The target is a Hedgehog/Intein (Hint) domain-containing protein from Gluconobacter.

Target sequence: MAATTITVGDVVKWRGSLHVIAEIQSGNAALCPVFPTRTIRHRADILIEFPDTLHLGLVDGALIRCEPFVFHNACKLTKDGSLSPALLCRMRRAIEREMDARRVEAGVAKYLVR

Starting nanobody, numbered sequentially along the chain: QVQLVESGGGLVQPGRSLRLSCAASGYDFDHAFFAWYRQAPGKQRELVASIIGFTNTKYADSVKGRFTISRDNGKNTVYLQMNSLKPEDTAVYYCNVITPYYWGQGTQVTVSS

Co-folded model of the target and the binder:
């Protein structure tokens, strides 16, 4: 099998759904899911715009949810494309913004310690 | 049901080290966002350290260079390595997946002679 180097910004398929690699470390990956469009979904979503939609085989309004999850079997991921540098930059900024917002919300929200 | 369990606290002398652990369970997948908070008696809860994924970390100024947040390579577990502890670090430490809704009970860290 030809060696394929997976790197940050690559689009990969897992369980039939597309994801973007936000980080790779020691056989693990942080993945942001790609979703079909809706007008308002989640504050961490960013719109995939033309020509990125064309290059990725997506329809208008597809979104990247910039709320990554950790996947521990990165060797099982197969590359399906890559984000443009501009879209990758937008995704990285959106991840940071979501983290920053959550830090503030956790600091000001009332909560019960269990 | 989502649960967060902190462990590793204790009583230590100034200058010593502790490693806190946070095990998260009840999630469908491992979260990339984790943070450690602390609360000293009579004070508001404050952010100590946060991590996105594996290497994207941020720290409170008061702990930068002394504390390190990291993630386990095979478990939904996050660590806080606390070196060069000071009496000012005395607090209950809480981990969180950076949401206002789910908190653990915390682990006490006491730094005194």
């Amino acid at each position: 099998m030809a060696a394929t180097t997976i790197t940050v910004g690559d689009v990969v398929k897992w369980r039939g759904s597309l994801h973007v690699i936000a980080e790779i470390q020691s056989g693990n990956a942080a993945l942001c899911p790609v979703f079909p469009t809706r007008t308002i979904r989640h504050r961490a979503d960013i719109l995939i715009e033309f020509p990125d939609t064309l290059h990725l085989g997506l329809v208008d309004g597809a979104l990247i949810r910039c709320e990554p999850f950790v996947f521990h079997n990165a060797c099982k991921l197969t590359k399906d494309g890559s984000l443009s540098p501009a879209l990758l930059c937008r995704m990285r900024r959106a991840i940071e913004r979501e983290m920053d917002a959550r830090r503030v919300e956790a600091g000001v929200a009332k909560y019960l310690v269990r | 049901q989502v649960q967060l369990v902190e462990s590793g606290g204790g009583l230590v002398q100034p200058g010593r080290s502790l490693r806190l652990s946070c095990a998260a369970s009840g999630y469908d997948f491992d979260h990339a966002f984790f943070a450690w908070y602390r609360q000293a008696p009579g004070k508001q809860r404050e952010l100590v350290a946060s991590i996105i994924g594996f290497t994207n970390t941020k720290y409170a100024d008061s702990v930068k260079g002394r504390f390190t947040i990291s993630r386990d390579n095979g478990k939904n577990t996050v660590y806080l390595q606390m070196n060069s502890l000071k009496p000012e670090d005395t607090a209950v430490y809480y981990c969180n997946v950076i949401t206002p809704y789910y908190w653990g009970q915390g682990t006490q860290v006491t730094v005194s002679s």

All structures and effects on binding described here are computed predictions rather than measurements.

The first mutant, S50F in CDR2, is predicted to impair binding. The binder's Ser50 only grazes target Met99 and Arg103, and with phenylalanine there the nanobody cannot be placed reliably on the target. A light contact does not always mean spare room, and the ring is probably too large for the space beside this target helix.

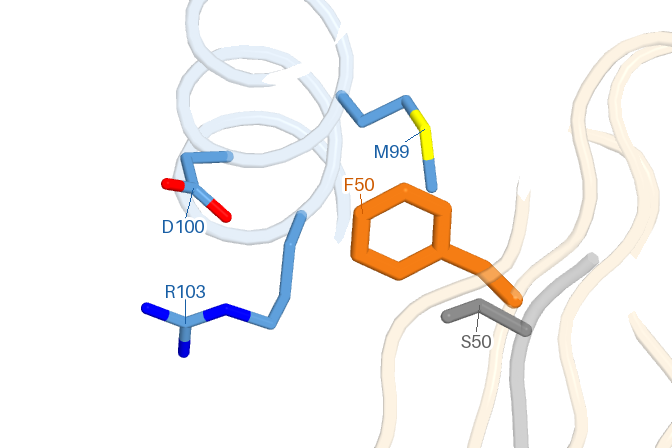
S50F beside target Met99, Asp100 and Arg103, with the old side chain in gray, the new one in orange and target residues in blue. Throughout, dashed lines are the polar contacts of just the one model drawn; the text goes by what most predictions agree on, which may be fewer bonds.

Next door, I51Q is expected to reduce affinity relative to the starting design. The binder's Ile51 hardly reaches target Met99, so lost contacts do little to explain why the mutant has no well-defined binding mode. One possibility is that a polar glutamine disturbs the internal packing that supports CDR2.

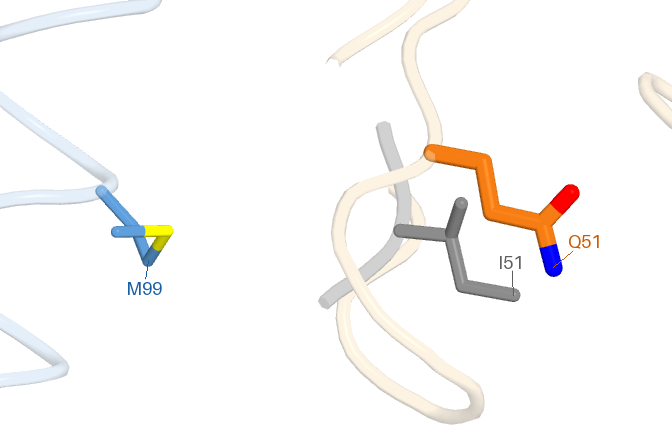
I51Q shown with target Met99.

F54Y, also in CDR2, is predicted to be deleterious. The binder's Phe54 lies against target Glu23, Gln25, Asn28 and Val70, while its backbone hydrogen bonds to Glu23. Tyrosine adds just a hydroxyl, yet the modelled complex becomes uncertain, which suggests that the site has no room or no polar partner for it. The starting design remains the best design so far.

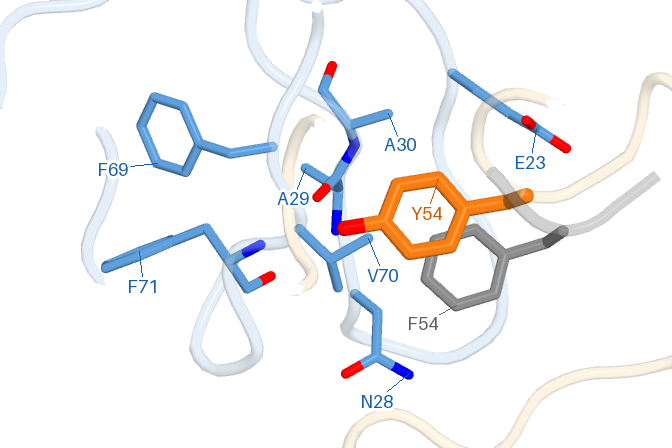
F54Y laid onto the earlier design's pose, among target residues including Glu23, Asn28, Ala30 and Val70.

In CDR3, I98L is predicted to improve binding. Isoleucine and leucine both rest on target Met99, Arg102 and Arg103, a stretch of helix where methionine and the aliphatic stems of the arginines can offer a greasy surface. Since the partners are unchanged, the contacts alone do not explain the gain, although moving the branch point away from the backbone may give a better fit. I98L is carried forward.

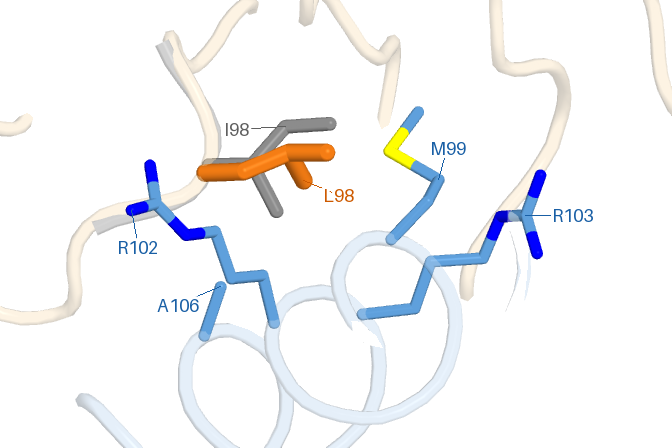
I98L against target Met99, Arg102, Arg103 and Ala106.

On that background, F54I is expected to reduce affinity sharply. The phenylalanine that covered target Glu23, Gln25, Asn28 and Val70 is gone, and no convincing docking emerges for the mutant. Isoleucine is still hydrophobic, so these target strands seem to need the reach and flat face of the ring as well.

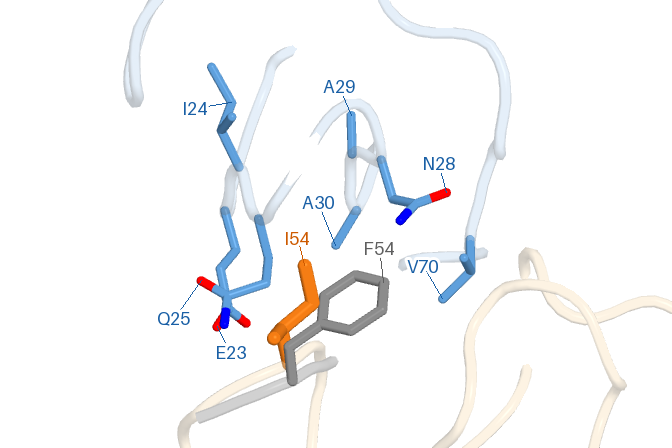
F54I laid onto the earlier design's pose, near target Glu23, Gln25, Asn28 and Val70.

L98S is predicted to be harmful. Where the binder's leucine touched target Met99, Arg102 and Arg103, serine reaches only Arg102, to which it also hydrogen bonds. Further hydrogen bonds appear from binder Thr99 to target Arg102 and from binder Tyr101 to target Glu105, while binder Phe33 loses contact with target Glu98. The new polar contacts, which must compete with water, apparently do not repay the lost nonpolar packing, and Leu98 stays.

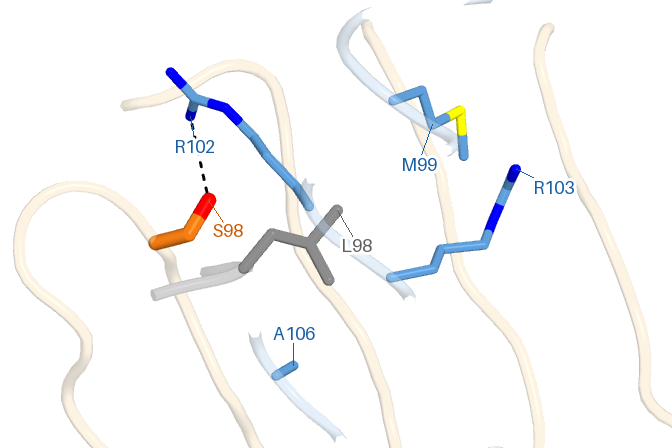
L98S with target Met99, Arg102, Arg103 and Ala106.

The CDR1 mutation F33Y is predicted to be beneficial. The binder's Phe33 sits between target Pro68 and the helix residues Ile95, Glu98, Met99 and Arg102. Tyrosine keeps Pro68, Met99 and Arg102 as partners and adds a hydrogen bond to the backbone of Pro68, a plausible source of the gain.

The surroundings adjust too. Binder His31 picks up target Phe69 and binder Pro100 picks up target Ala106, whereas binder Ala32 leaves target Pro68 and Phe69, and binder Ile52 leaves target Ile95. The best design so far is now F33Y/I98L.

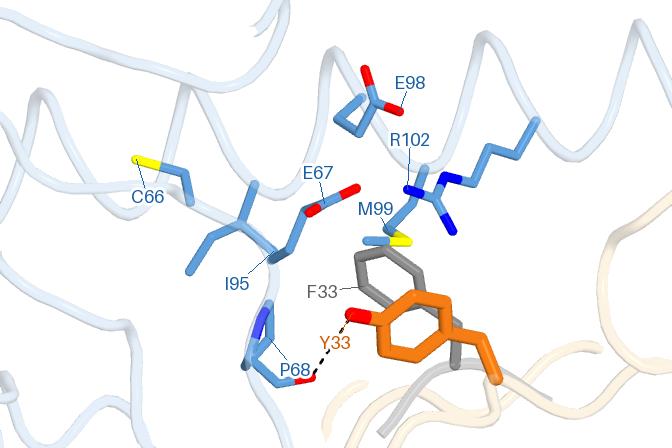
F33Y among target residues including Pro68, Ile95, Glu98, Met99 and Arg102.

The double mutant K58T/P100V is predicted to impair binding. The binder's Lys58 forms a salt bridge with target Asp100 and lies along target Arg103 despite their like charges, whereas threonine only brushes Arg103. In CDR3, valine trades the proline's contact with target Ala106 for Glu105 and Ala109, and binder Arg45 gains a contact with target Lys110. The lost salt bridge is a reasonable suspect, but the effects of the two mutations cannot be separated. Neither is kept.

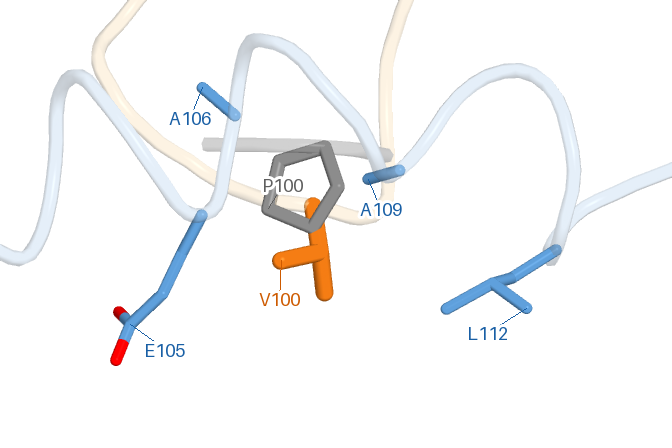
The P100V mutation with target Glu105, Ala106, Ala109 and Leu112.

F54V is predicted to be strongly deleterious. In the best design so far, the binder's Phe54 spans target Gln25, Asn28, Ala29 and Val70, and with valine the nanobody has no dependable placement. As with isoleucine, a short, beta-branched side chain probably cannot cover the surface that the ring does.

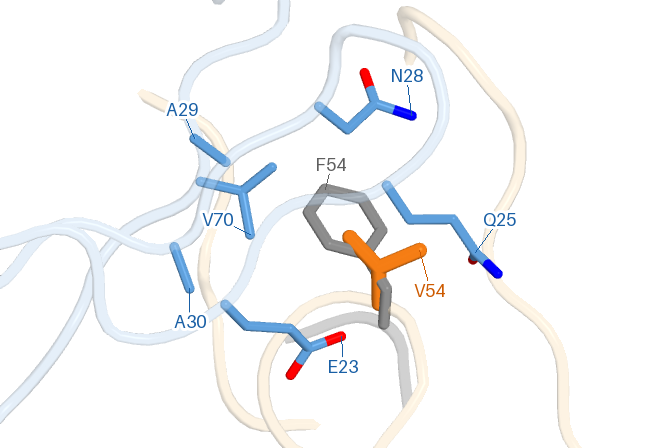
F54V beside target Glu23, Gln25, Asn28, Ala29, Ala30 and Val70.

With L98F, affinity is expected to be reduced. The binder's Leu98 now contacts target Arg102 and Arg103, and phenylalanine adds Met99 to these. However, binder Tyr33 loses its packing against target Arg102, and binder Tyr37 loses target Gly107. The larger ring may be making its extra contact at the expense of its neighbours.

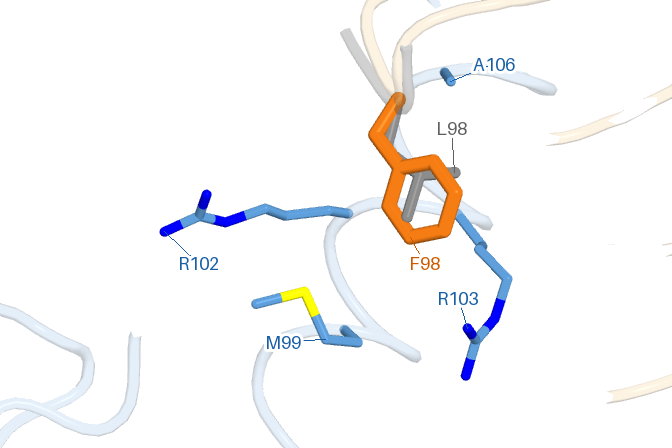
L98F next to target Met99, Arg102, Arg103 and Ala106.

Changing two adjacent CDR2 residues, F54H/T55K, is predicted to impair binding severely. Both original residues hydrogen bond to target Glu23, Phe54 through its backbone and Thr55 through backbone and side chain. A lysine near that glutamate might look attractive, but the mutant's pose is too uncertain to show any pairing. Histidine is smaller and more polar than phenylalanine, which fits the other losses at position 54, though the lysine may share the blame.

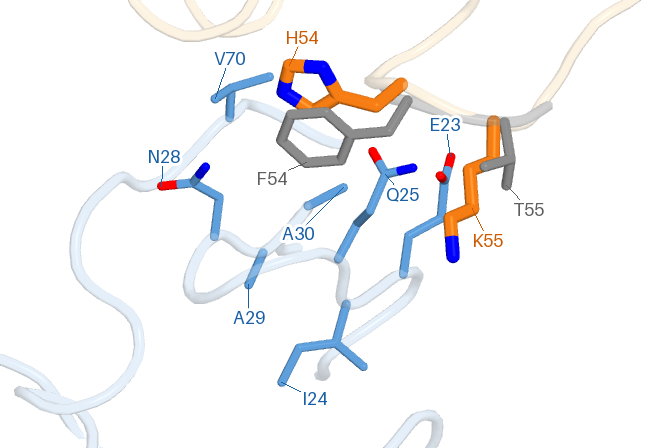
F54H/T55K laid onto the earlier design's pose, with target Glu23, Gln25, Asn28 and Val70 among the residues drawn.

G53M is expected to enhance affinity. Having no side chain, the binder's Gly53 only skims target Glu23, Ala30 and Val70. Methionine settles against target Ala30, Pro68, Phe69 and Val70, and the neighbouring binder Phe54 gains contacts with target Ile24 and Ala30. The flexible, nonpolar side chain seems to fill a vacant space without displacing the ring. The best design so far becomes F33Y/G53M/I98L.

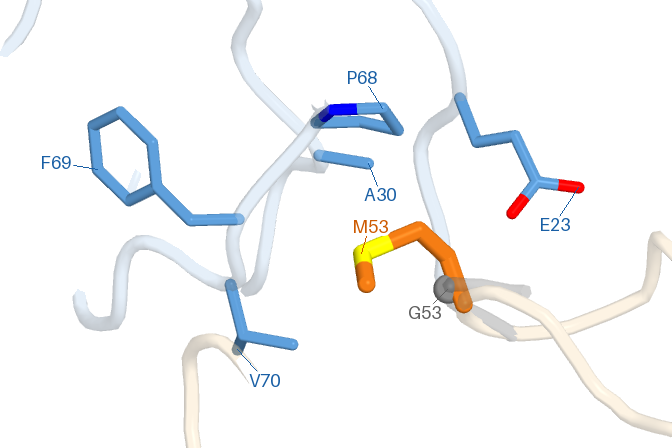
G53M with target Glu23, Ala30, Pro68, Phe69 and Val70.

L98F, tried now with Met53 in the binder, is predicted to be harmful. Once more the ring adds target Met99 to Arg102 and Arg103, and once more binder Tyr33 stops packing against target Arg102. Seeing the same trade in two backgrounds supports the idea that phenylalanine crowds this part of the helix, and leucine is retained.

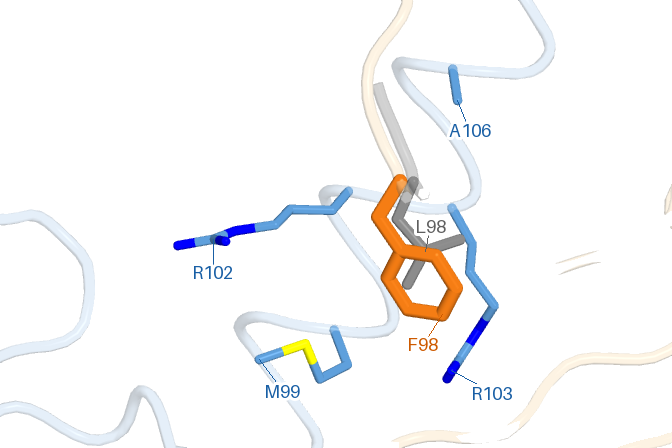
L98F shown against target Met99, Arg102, Arg103 and Ala106.

The CDR1 pair F29L/D30L is predicted to be helpful. By this stage the binder's Phe29 has no consistent partner on the target, whereas Leu29 reaches target Trp14 and Phe69. Leu30 preserves the aspartate's backbone-to-backbone hydrogen bond and packing with target Val70, and replaces its hydrogen bond to target His72 with a packing contact.

Nearby, binder Ala32 regains target Pro68 and Phe69 as binder His31 lets go of Phe69. Binder Tyr33 swaps its hydrogen bond to the backbone of target Pro68 for one to Glu67, and loses its packing against target Arg102. Leucines plausibly suit this largely nonpolar, aromatic patch, but neither mutation can be credited alone. Both are carried forward.

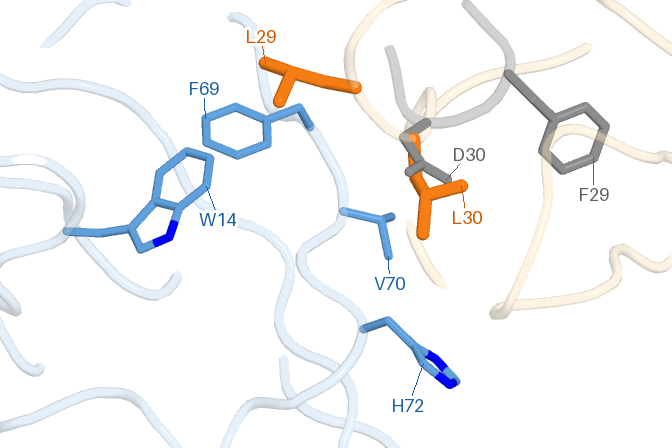
F29L/D30L beside target Trp14, Phe69, Val70 and His72.

A32L is expected to reduce affinity greatly. The binder's Ala32 rests on target Pro68 and Phe69. Leucine touches both and Val70 as well, but the nanobody moves on the target. Binder Leu29 comes away from target Trp14 and Phe69, and the backbone hydrogen bond between binder Leu30 and target Val70 breaks. In the new position, binder Tyr33 and Tyr101 meet target Arg103 and Ala106 respectively, while binder Arg45 approaches the like-charged target Lys110. Position 32 probably has to be small for CDR1 to lie flush.

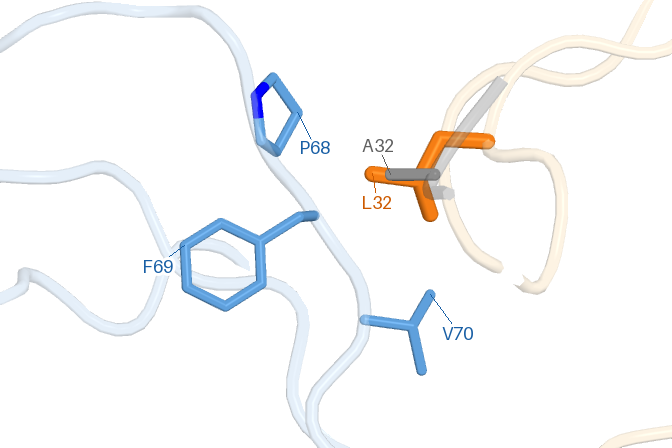
A32L with target Pro68, Phe69 and Val70.

The charge reversal K58E is predicted to be deleterious. The binder's Lys58 pairs with target Asp100 at the price of sitting near target Arg103. Glutamate makes a salt bridge with Arg103 instead, but lands close to the target's acidic Glu96 and Asp100. Binder Tyr33 also loses its hydrogen bond and packing with target Glu67, and binder Arg45 loses target Leu112. On balance this mixed patch appears to prefer a positive charge, and Lys58 stays.

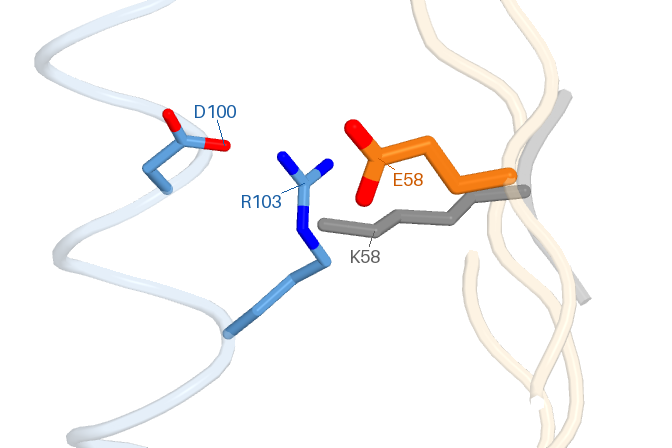
K58E near target Asp100 and Arg103.

The best design overall is F29L/D30L/F33Y/G53M/I98L, a combination expected to enhance affinity greatly over the starting nanobody.

Final sequence: QVQLVESGGGLVQPGRSLRLSCAASGYDLLHAYFAWYRQAPGKQRELVASIIMFTNTKYADSVKGRFTISRDNGKNTVYLQMNSLKPEDTAVYYCNVLTPYYWGQGTQVTVSS

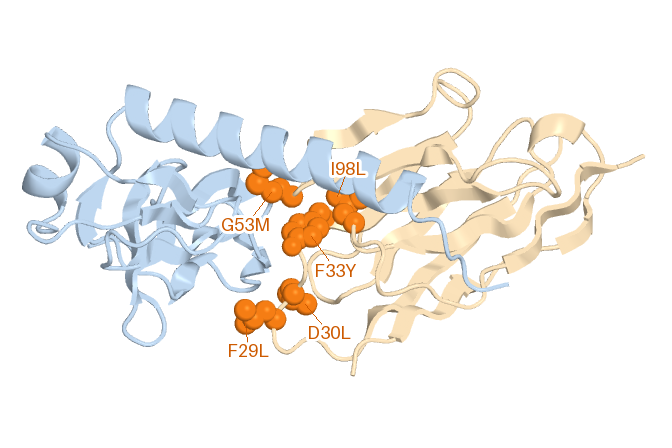
The whole final complex, with the target in pale blue, the binder in pale orange and the side chains that differ from the start as orange spheres.

Against the target's strands and the loop at Glu67 and Pro68, the predictions favor nonpolar side chains of closely matched size. In CDR1 that means the leucine pair at 29 and 30, with the backbone hydrogen bond to target Val70 intact, a small alanine at 32, and a tyrosine at 33 that can both pack and hydrogen bond (to target Glu67 and Arg102 in the final model). In CDR2 it means methionine at 53 and phenylalanine at 54, with Thr55 bonded to target Glu23.

Along the target helix, they favor a medium-sized leucine at binder position 98 and a lysine at 58 to pair with target Asp100. Binder Ser50 and Asn56 add hydrogen bonds to target Arg103 and Glu96 respectively, and the framework residues Tyr37, Arg45 and Trp103 cover the region around target Ala106.

The changes predicted to cost most are bulk at binder position 32 and replacing Phe54 with a branched aliphatic residue, and even tyrosine is disfavored at 54. The predictions also argue against a large ring at 50 or 98, serine at 98, glutamine at 51 and a negative charge at 58. Extra contacts at a mutated position are a poor guide on their own, so check what the neighbouring residues give up in exchange.